# Mutating a minibinder against the endodeoxyribonuclease RuvC

The target is crossover junction endodeoxyribonuclease RuvC from Alphaproteobacteria.

Target sequence: MKGFNLRVIGVDPGLRHTGWGVVEFKNSKIIHIKDGSISPSTKFDDGRRLLEIKNQLQSIINQYNPNMSVIEKIFVGSGSISSLKLGMARGASMVALAEAGLIINELSPKFVKKTVTGYGSASKEQIKSMIEKLLNIVPKNEDSADALAIAISGQHVGNHNKFSFSNGSDGLNLAIAKALVKEENK

Starting binder: SRTLALIKEFAEQQEPRIQHMARLLSEILADGGDPRAIERLRRSRRRILGNLFIQFMQANGVGMSAARLRRIFNAGFNAFFDDLQRELA

Here is the predicted structure of the unmutated complex.
Amino acid sequence: MKGFNLRVIGVDPGLRHTGWGVVEFKNSKIIHIKDGSISPSTKFDDGRRLLEIKNQLQSIINQYNPNMSVIEKIFVGSGSISSLKLGMARGASMVALAEAGLIINELSPKFVKKTVTGYGSASKEQIKSMIEKLLNIVPKNEDSADALAIAISGQHVGNHNKFSFSNGSDGLNLAIAKALVKEENK
Amino acid sequence: SRTLALIKEFAEQQEPRIQHMARLLSEILADGGDPRAIERLRRSRRRILGNLFIQFMQANGVGMSAARLRRIFNAGFNAFFDDLQRELA
């Protein structure tokens, strides 16, 4: 049985710009669903900006209904202000994904670049060019292009997390169906 | 019926969330099976999946009220979760 199409949201966090992209893997094809960027007002303090990232991601998840999420790993060597703000934006993004019940898969930037372009050291231009070719679209901007690359890389993560529960979606379907029949017979 | 087919489609679309929930429950049980942790997981996932269920059914034109859809989902989910807990124990 085919069960379901894998629909992945990829997130490229940033306090100024958080990129997001949603793709679906169907019939050995990668289908673009939507992409965009969240840019909280510079008039807000950091706390309100983080809340805006969280709320907008929640809205995007509700609208496009991904069933898997991917975010890039970060590696901080210096603890600069820029790295701290990246970590904060990443945290707000992870809260939104977790509230939606999504498993949060973390992938290295090198893995993402290699998956999309074949080269772990690919430039931003090479990534964007490959995204345009793979999805046959022009991404809204560089942040959403990076997020689409992250989302596409999610196709390889699902194969590694095989926790096979014998009553998965079939069990939930039957239980809800029985509850429906019982409710209709009242 | 069409409603039954939609329920099947919804459940299939949620397979990744169901597997994630099953893994989380298995981890709680392996760590001693704290009843409070199990109940927190049940309530959280029931709310999340229930909201998605209502949204999905309404988007597909099912004419039931949100309250009726919620009752049906909660009853089915609780039965499913009980079965899952028994299987993983």
């Amino acid at each position: 049985m085919k069960g379901f199409n894998l629909r992945v949201i990829g997130v490229d966090p940033g306090l100024r710009h958080t990129g997001w992209g949603v793709v679906e893997f169907k019939n050995s094809k990668i289908i673009h669903i939507k992409d965009g960027s969240i840019s909280p007002s510079t008039k807000f303090d950091d706390g309100r900006r983080l809340l805006e990232i969280k709320n907008q991601l929640q809205s995007i998840i509700n609208q496009y209904n991904p069933n898997m999420s991917v975010i890039e790993k970060i590696f901080v060597g210096s603890g600069s202000i820029s790295s701290l703000k990246l970590g904060m934006a990443r945290g707000a993004s992870m809260v939104a994904l977790a509230e939606a019940g999504l498993i949060i898969n973390e992938l290295s930037p090198k893995f993402v670049k290699k998956t999309v372009t074949g080269y772990g050291s690919a430039s931003k231009e090479q990534i964007k060019s490959m995204i345009e070719k793979l999805l046959n679209i022009v991404p809204k901007n560089e942040d959403s292009a990076d997020a689409l690359a992250i989302a596409i890389s999610g196709q390889h993560v699902g194969n590694h997390n095989k926790f096979s529960f014998s009553n998965g979606s079939d069990g939930l379907n039957l239980a809800i169906a029985k509850a429906l029949v019982k409710e209709e017979n009242k | 019926s069409r409603t039954l087919a939609l329920i099947k489609e919804f459940a299939e679309q949620q397979e990744p969330r169901i597997q994630h929930m099953a893994r989380l429950l298995s981890e709680i049980l392996a760590d001693g099976g704290d009843p409070r942790a199990i109940e927190r997981l049940r309530r959280s996932r029931r709310r999340i999946l229930g909201n998605l269920f209502i949204q999905f059914m309404q988007a597909n034109g099912v004419g039931m009220s949100a309250a009726r859809l919620r009752r049906i989902f909660n009853a089915g989910f609780n039965a499913f979760f009980d079965d899952l807990q028994r299987e993983l124990a």

All structures and binding effects below are computed predictions, not laboratory measurements.

Design 1. R68->T replaces an arginine in the binder's third helix that lies against target E183 and forms a salt bridge with it. Predicted binding is essentially unchanged, so the starting design remains the running best. Threonine still touches E183 without pairing with its charge, which suggests that this salt bridge is dispensable, perhaps because binder R71 pairs with the same glutamate.

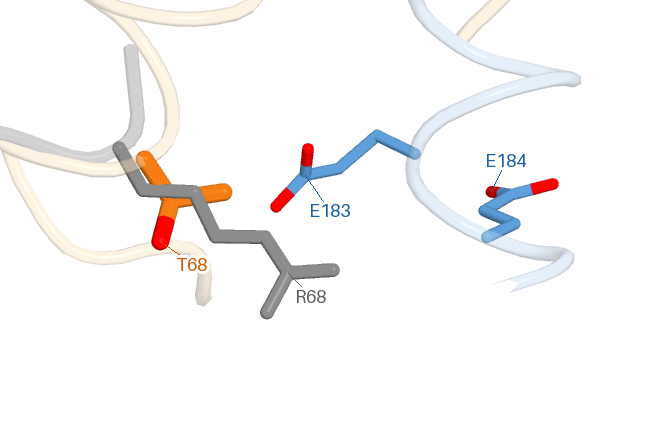
R68->T beside target E183 and E184, with the old side chain in gray, the new one in orange and target residues in blue. These views use one predicted model apiece and draw its polar contacts as dashes; the discussion ignores those that don't recur across predictions.

Design 2. E12->Q/H20->F/R68->N changes binder residues that contact target G3, I103 and E183, respectively. The combination is predicted to leave binding about where it was, and it is not kept. F20 takes over the contact with I103, Q12 and N68 only graze the target, and binder E87 loses its hydrogen bond to target S166. One ring can apparently stand in for another at position 20.

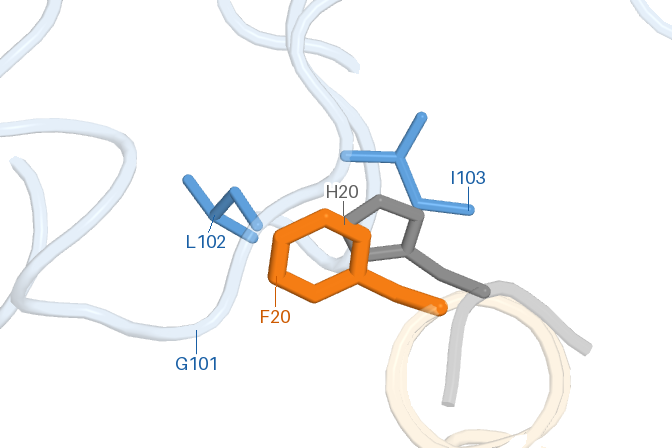
H20->F with target G101, L102 and I103.

Design 3. In P16->L/S44->T/I48->A, the original proline rests against target F4 and N67, the serine has no consistent partner, and the isoleucine meets target A100. These mutations are predicted to boost binding, and the design becomes the running best. L16 and A48 keep the same partners, while T44 brushes target E99. Binder Q14 gains a hydrogen bond to target N65, and binder R45 and L52 settle against target G101 and N62. Leucine may suit both the helix and the aromatic F4 better than proline, and alanine may let the second helix sit closer, but no mutation is tested alone.

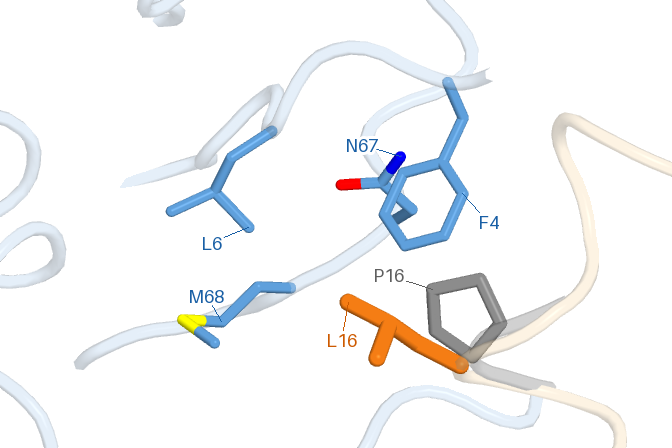
P16->L among target F4, L6, N67 and M68.

Design 4. H20->R/R68->T alters the binder's contacts with target I103 and E183. Modelled binding holds level, and the running best stays design 3. T68 still meets E183, while R20 leaves I103 and skims the target around N62 and P66. Binder R23 picks up I103, which may help offset the hydrogen bonds lost by binder Q14 and R17.

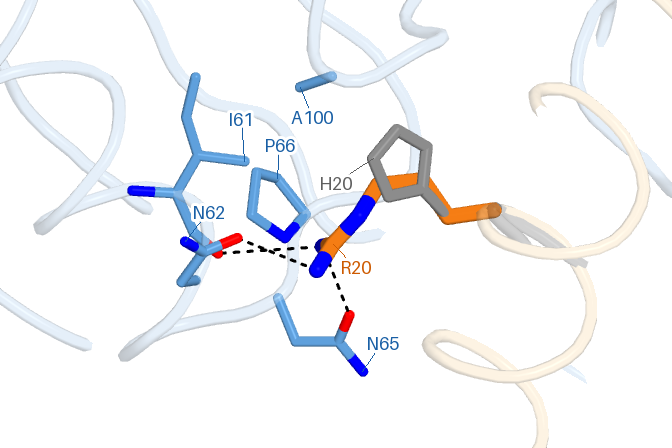
H20->R near target I61, N62, N65, P66 and A100, with the old binder overlaid on the new pose.

Design 5. E15->I swaps out a first-helix glutamate that touches target F4 and hydrogen bonds to both the backbone and side chain of target S169. This is predicted to diminish binding, so the glutamate stays. Isoleucine contacts both target residues, but its hydrocarbon side chain cannot accept hydrogen bonds. The position probably needs polar bonding as well as a snug fit.

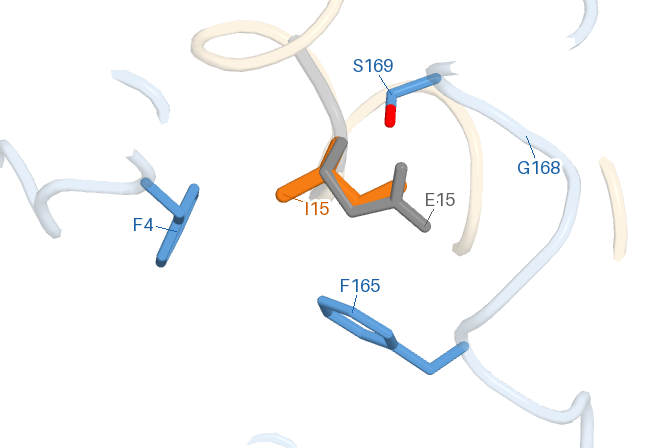
E15->I with target F4, F165, G168 and S169.

Design 6. L4->I/A48->H changes a leucine lying against target A177 and L180, and the alanine facing target A100. The pair is predicted to diminish binding and is dropped. I4 makes only glancing contact. H48 adds a hydrogen bond to the A100 backbone, but binder Q14 and L52 lose their interactions with target N65. The larger residue at 48 may cost its neighbors more than it gains, although I4 could contribute too.

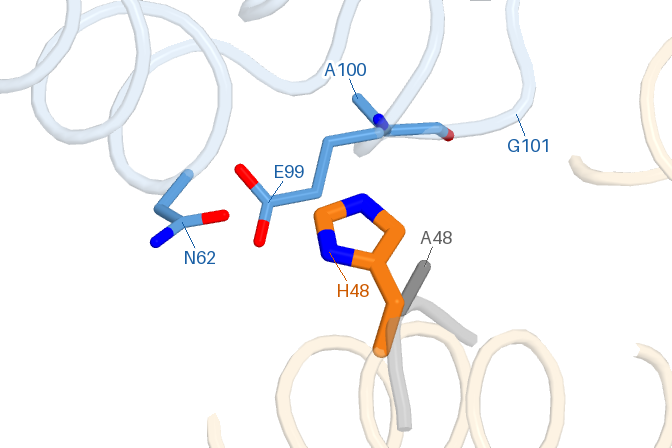
A48->H beside target N62, E99, A100 and G101.

Design 7. R17->N/I72->M affects the first and third helices. Binder R17 hydrogen bonds to the backbone of target P66 and A100 and lies along G101 and L102, while binder I72 nestles against target A179, L180 and E183. The mutations are predicted to diminish binding sharply, and neither is kept. No reliable bound structure emerges, so the new contacts are unknown. Asparagine is plausibly too short to bridge those backbone groups, but its effect cannot be separated from that of M72.

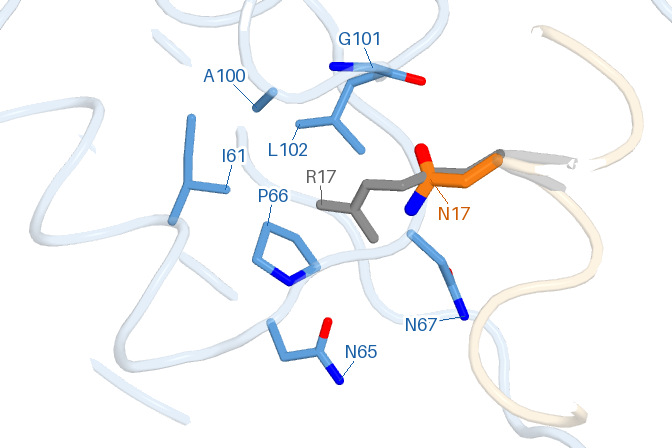
R17->N overlaid on the earlier design's pose, near target P66, A100, G101 and L102.

Design 8. I7->G removes a first-helix side chain that sits against target N173, I176 and L180. On its own, this is predicted to diminish binding greatly, and design 3 stands. Glycine retains just a faint contact with N173, and binder E15 loses touch with target F4. The likely cause is lost hydrophobic packing, perhaps compounded by glycine's tendency to loosen a helix.

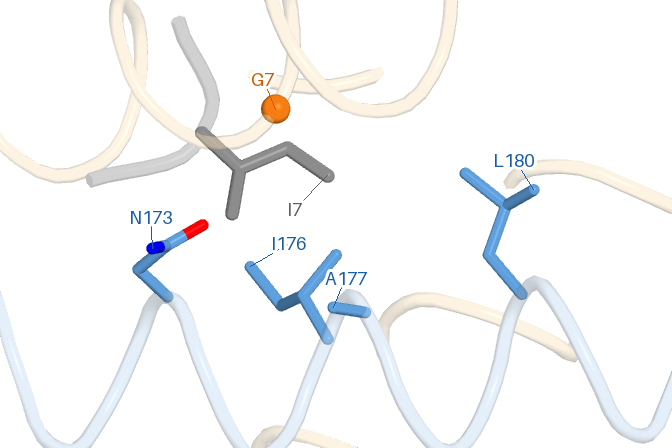
I7->G facing target N173, I176, A177 and L180.

Design 9. K8->R/R23->P/S26->A falls entirely in the first helix, where K8 touches target N173 and makes a backbone hydrogen bond with it, and R23 and S26 contact target F163. The set is predicted to diminish binding by a wide margin and is discarded. R8 preserves the lysine's interactions, but P23 and A26 lose hold of F163, and binder A11 and L16 lose target L172 and F4. Proline is the natural suspect, since it interrupts a helix's backbone hydrogen bonding, though it is not tested alone.

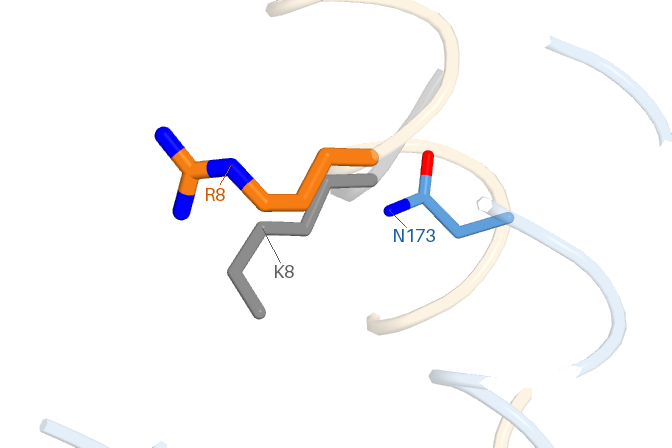
K8->R next to target N173.

Design 10. K8->N/R23->V/E87->A replaces binder residues contacting target N173 and F163, plus a glutamate that touches target F165 and hydrogen bonds to N167. Together they are predicted to diminish binding severely, leaving the running best unchanged. The binder's placement is too uncertain for contacts to explain this. Asparagine and valine both form helices less readily than the residues they replace, so a destabilized first helix is one possibility.

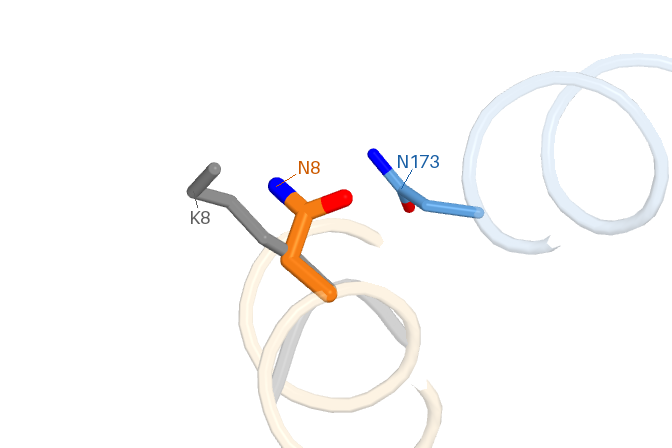
K8->N overlaid on the earlier design's pose, beside target N173.

Design 11. Q13->L/I18->Q/A48->Y changes a glutamine hydrogen bonded to target N65, an isoleucine resting on target G168, S169 and L172, and the alanine at target A100. The design is predicted to diminish binding substantially and is set aside. The binder shifts, L13 and Y48 have no stable contact, and Q18 keeps only L172. A lost hydrogen bond, a polar group in a hydrophobic spot and a bulky ring at 48 could each contribute.

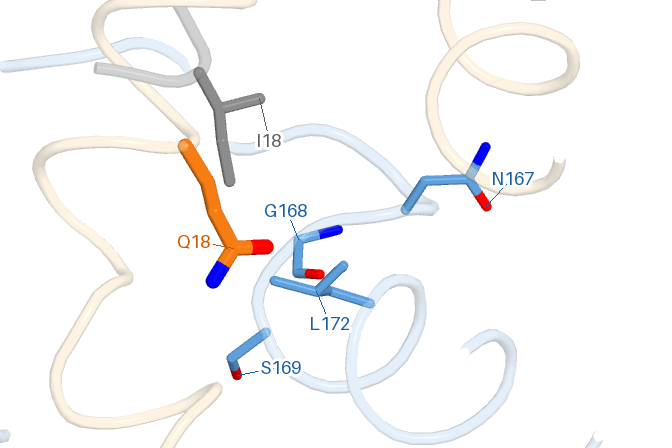
I18->Q with target N167, G168, S169 and L172.

Design 12. L4->K/E87->R puts positive charges near both ends of the binder, replacing the leucine on target A177 and L180 and the glutamate that engages target F165 and N167. The pair is predicted to boost binding and gives the new running best. K4 only skims the target, R87 keeps F165 without the N167 hydrogen bond, and binder E15 gains a hydrogen bond to the backbone of target G168. That bond may help, but the mutated residues' own contacts do not explain the gain.

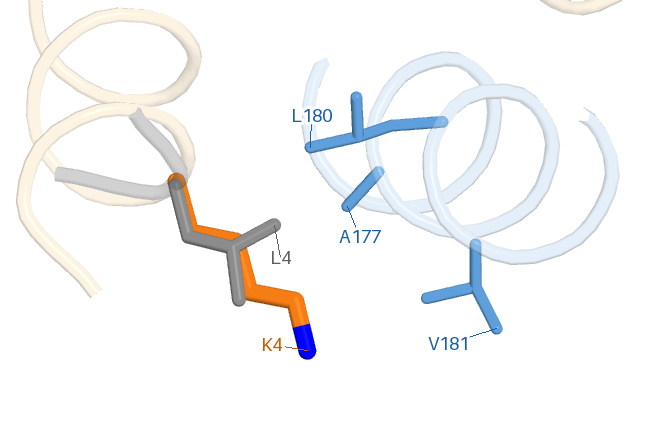
L4->K near target A177, L180 and V181.

Design 13. R45->F exchanges a second-helix arginine that lies against target G101. This single mutation is predicted to boost binding, and it joins the running best. Phenylalanine keeps the G101 contact, and neighboring binder T44 now sits firmly against target E99. Glycine leaves its backbone exposed, so a flat, rigid ring probably covers it better than a flexible, charged chain.

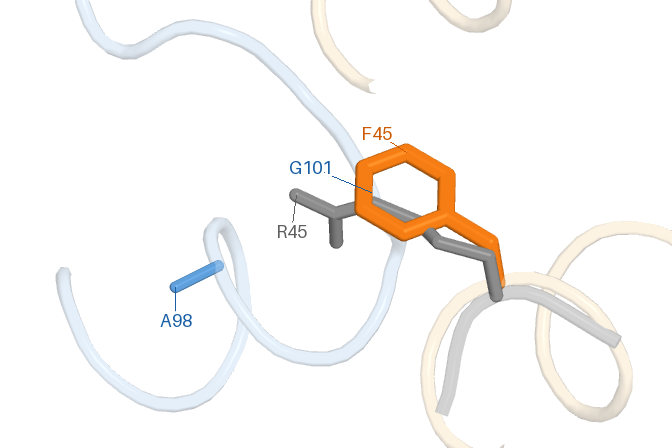
R45->F beside target A98 and G101.

Design 14. In E12->S/I72->V/G76->V, the original glutamate touches target G3, the isoleucine meets target A179, L180 and E183, and the glycine just reaches target A175, I176 and A179. Compared with design 13, this is predicted to diminish binding strongly, so nothing carries forward. S12 hydrogen bonds to the G3 backbone and V76 makes fuller contact, but V72 keeps only E183, and binder T3 and K8 lose target L180 and N173. Added bulk at 76 may wedge the target helix away from the binder's first helix.

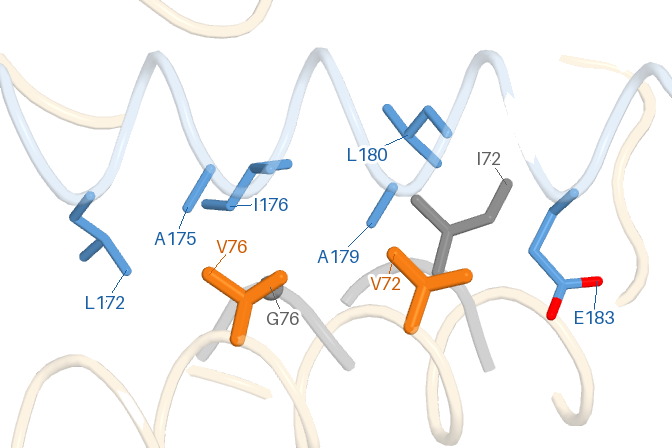
I72->V/G76->V along target L172, A175, I176, A179, L180 and E183.

Design 15. R71->F/G76->V combines the same glycine substitution with replacement of an arginine salt-bridged to target E183. It too is predicted to diminish binding greatly and is not kept. F71 meets target K182 instead, and V76 presses on target A175 and I176. Binder I7 and K8 lose target N173, and I7 also loses L180. Both V76 designs disturb the first helix's contacts, which points toward crowding at 76, although neither isolates it.

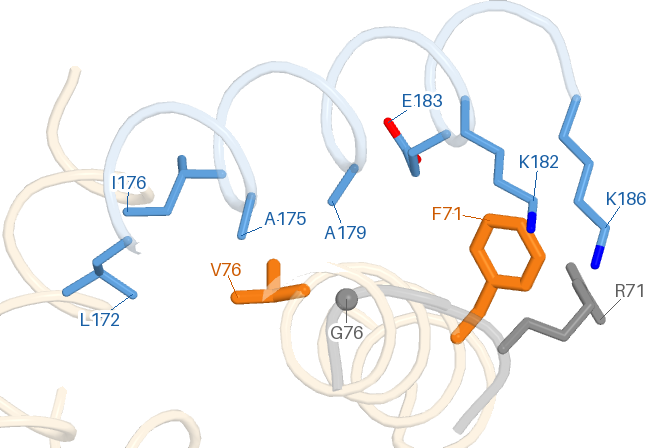
R71->F/G76->V with target A175, I176, A179, K182 and E183.

Design 16. Q13->S/H20->V/F80->W changes a glutamine hydrogen bonded to target N65 and N67, the histidine on target I103, and a third-helix phenylalanine against target G171 and L172. The trio is predicted to diminish binding steeply and is dropped. W80 keeps its partners, but the binder shifts, S13 and V20 disengage, and binder E12 ends up near the like-charged target D170. The shorter side chains may give up anchoring, or the larger ring may force the move.

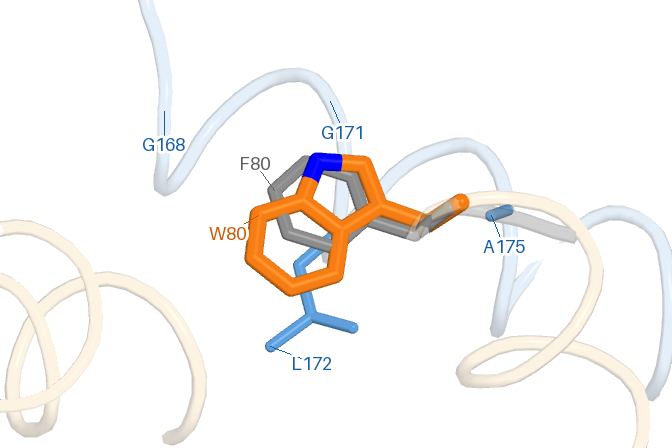
F80->W near target G168, G171, L172 and A175, with the old binder overlaid on the new pose.

The overall best is design 13, carrying L4->K/P16->L/S44->T/R45->F/I48->A/E87->R. Its interface is modelled with confidence, and these mutations together are predicted to boost binding greatly over the start.

Final binder: SRTKALIKEFAEQQELRIQHMARLLSEILADGGDPRAIERLRRTFRRALGNLFIQFMQANGVGMSAARLRRIFNAGFNAFFDDLQRRLA

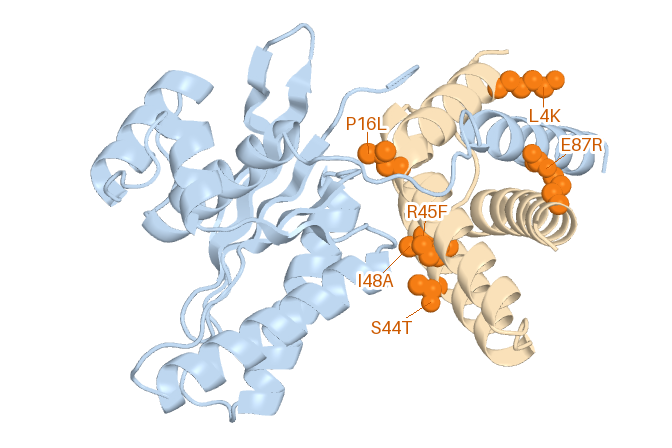
The whole final complex, with the target in pale blue, the binder in pale orange and side chains that differ from the start as orange spheres.

For this target, the predictions favor a hydrophobic face against the helix bearing L172, I176 and L180. Binder I7 has the most direct support, and A11, I18, I72, F73 and F80 extend that surface. They also favor polar anchors on the target's backbone: a hydrogen bond acceptor such as glutamate at binder position 15 for target G168 and S169, and probably a long donor such as arginine at 17 for target P66 and A100. Binder Q13 and Q14 add hydrogen bonds to target N65.

Over target G101, phenylalanine is preferred to arginine at binder position 45. Evidence from combined mutations supports leucine at 16, a small residue at 48, and positive charges at 4 and 87. Binder position 68 tolerates losing its salt bridge, and 20 accepts phenylalanine or arginine.

The predictions argue against stripping the side chain from binder position 7 or making 15 nonpolar. More tentatively, they disfavor bulk at 48 or 76, a shorter residue at 17, and poor helix formers at 23, especially when a change costs contacts elsewhere along the binder's first helix.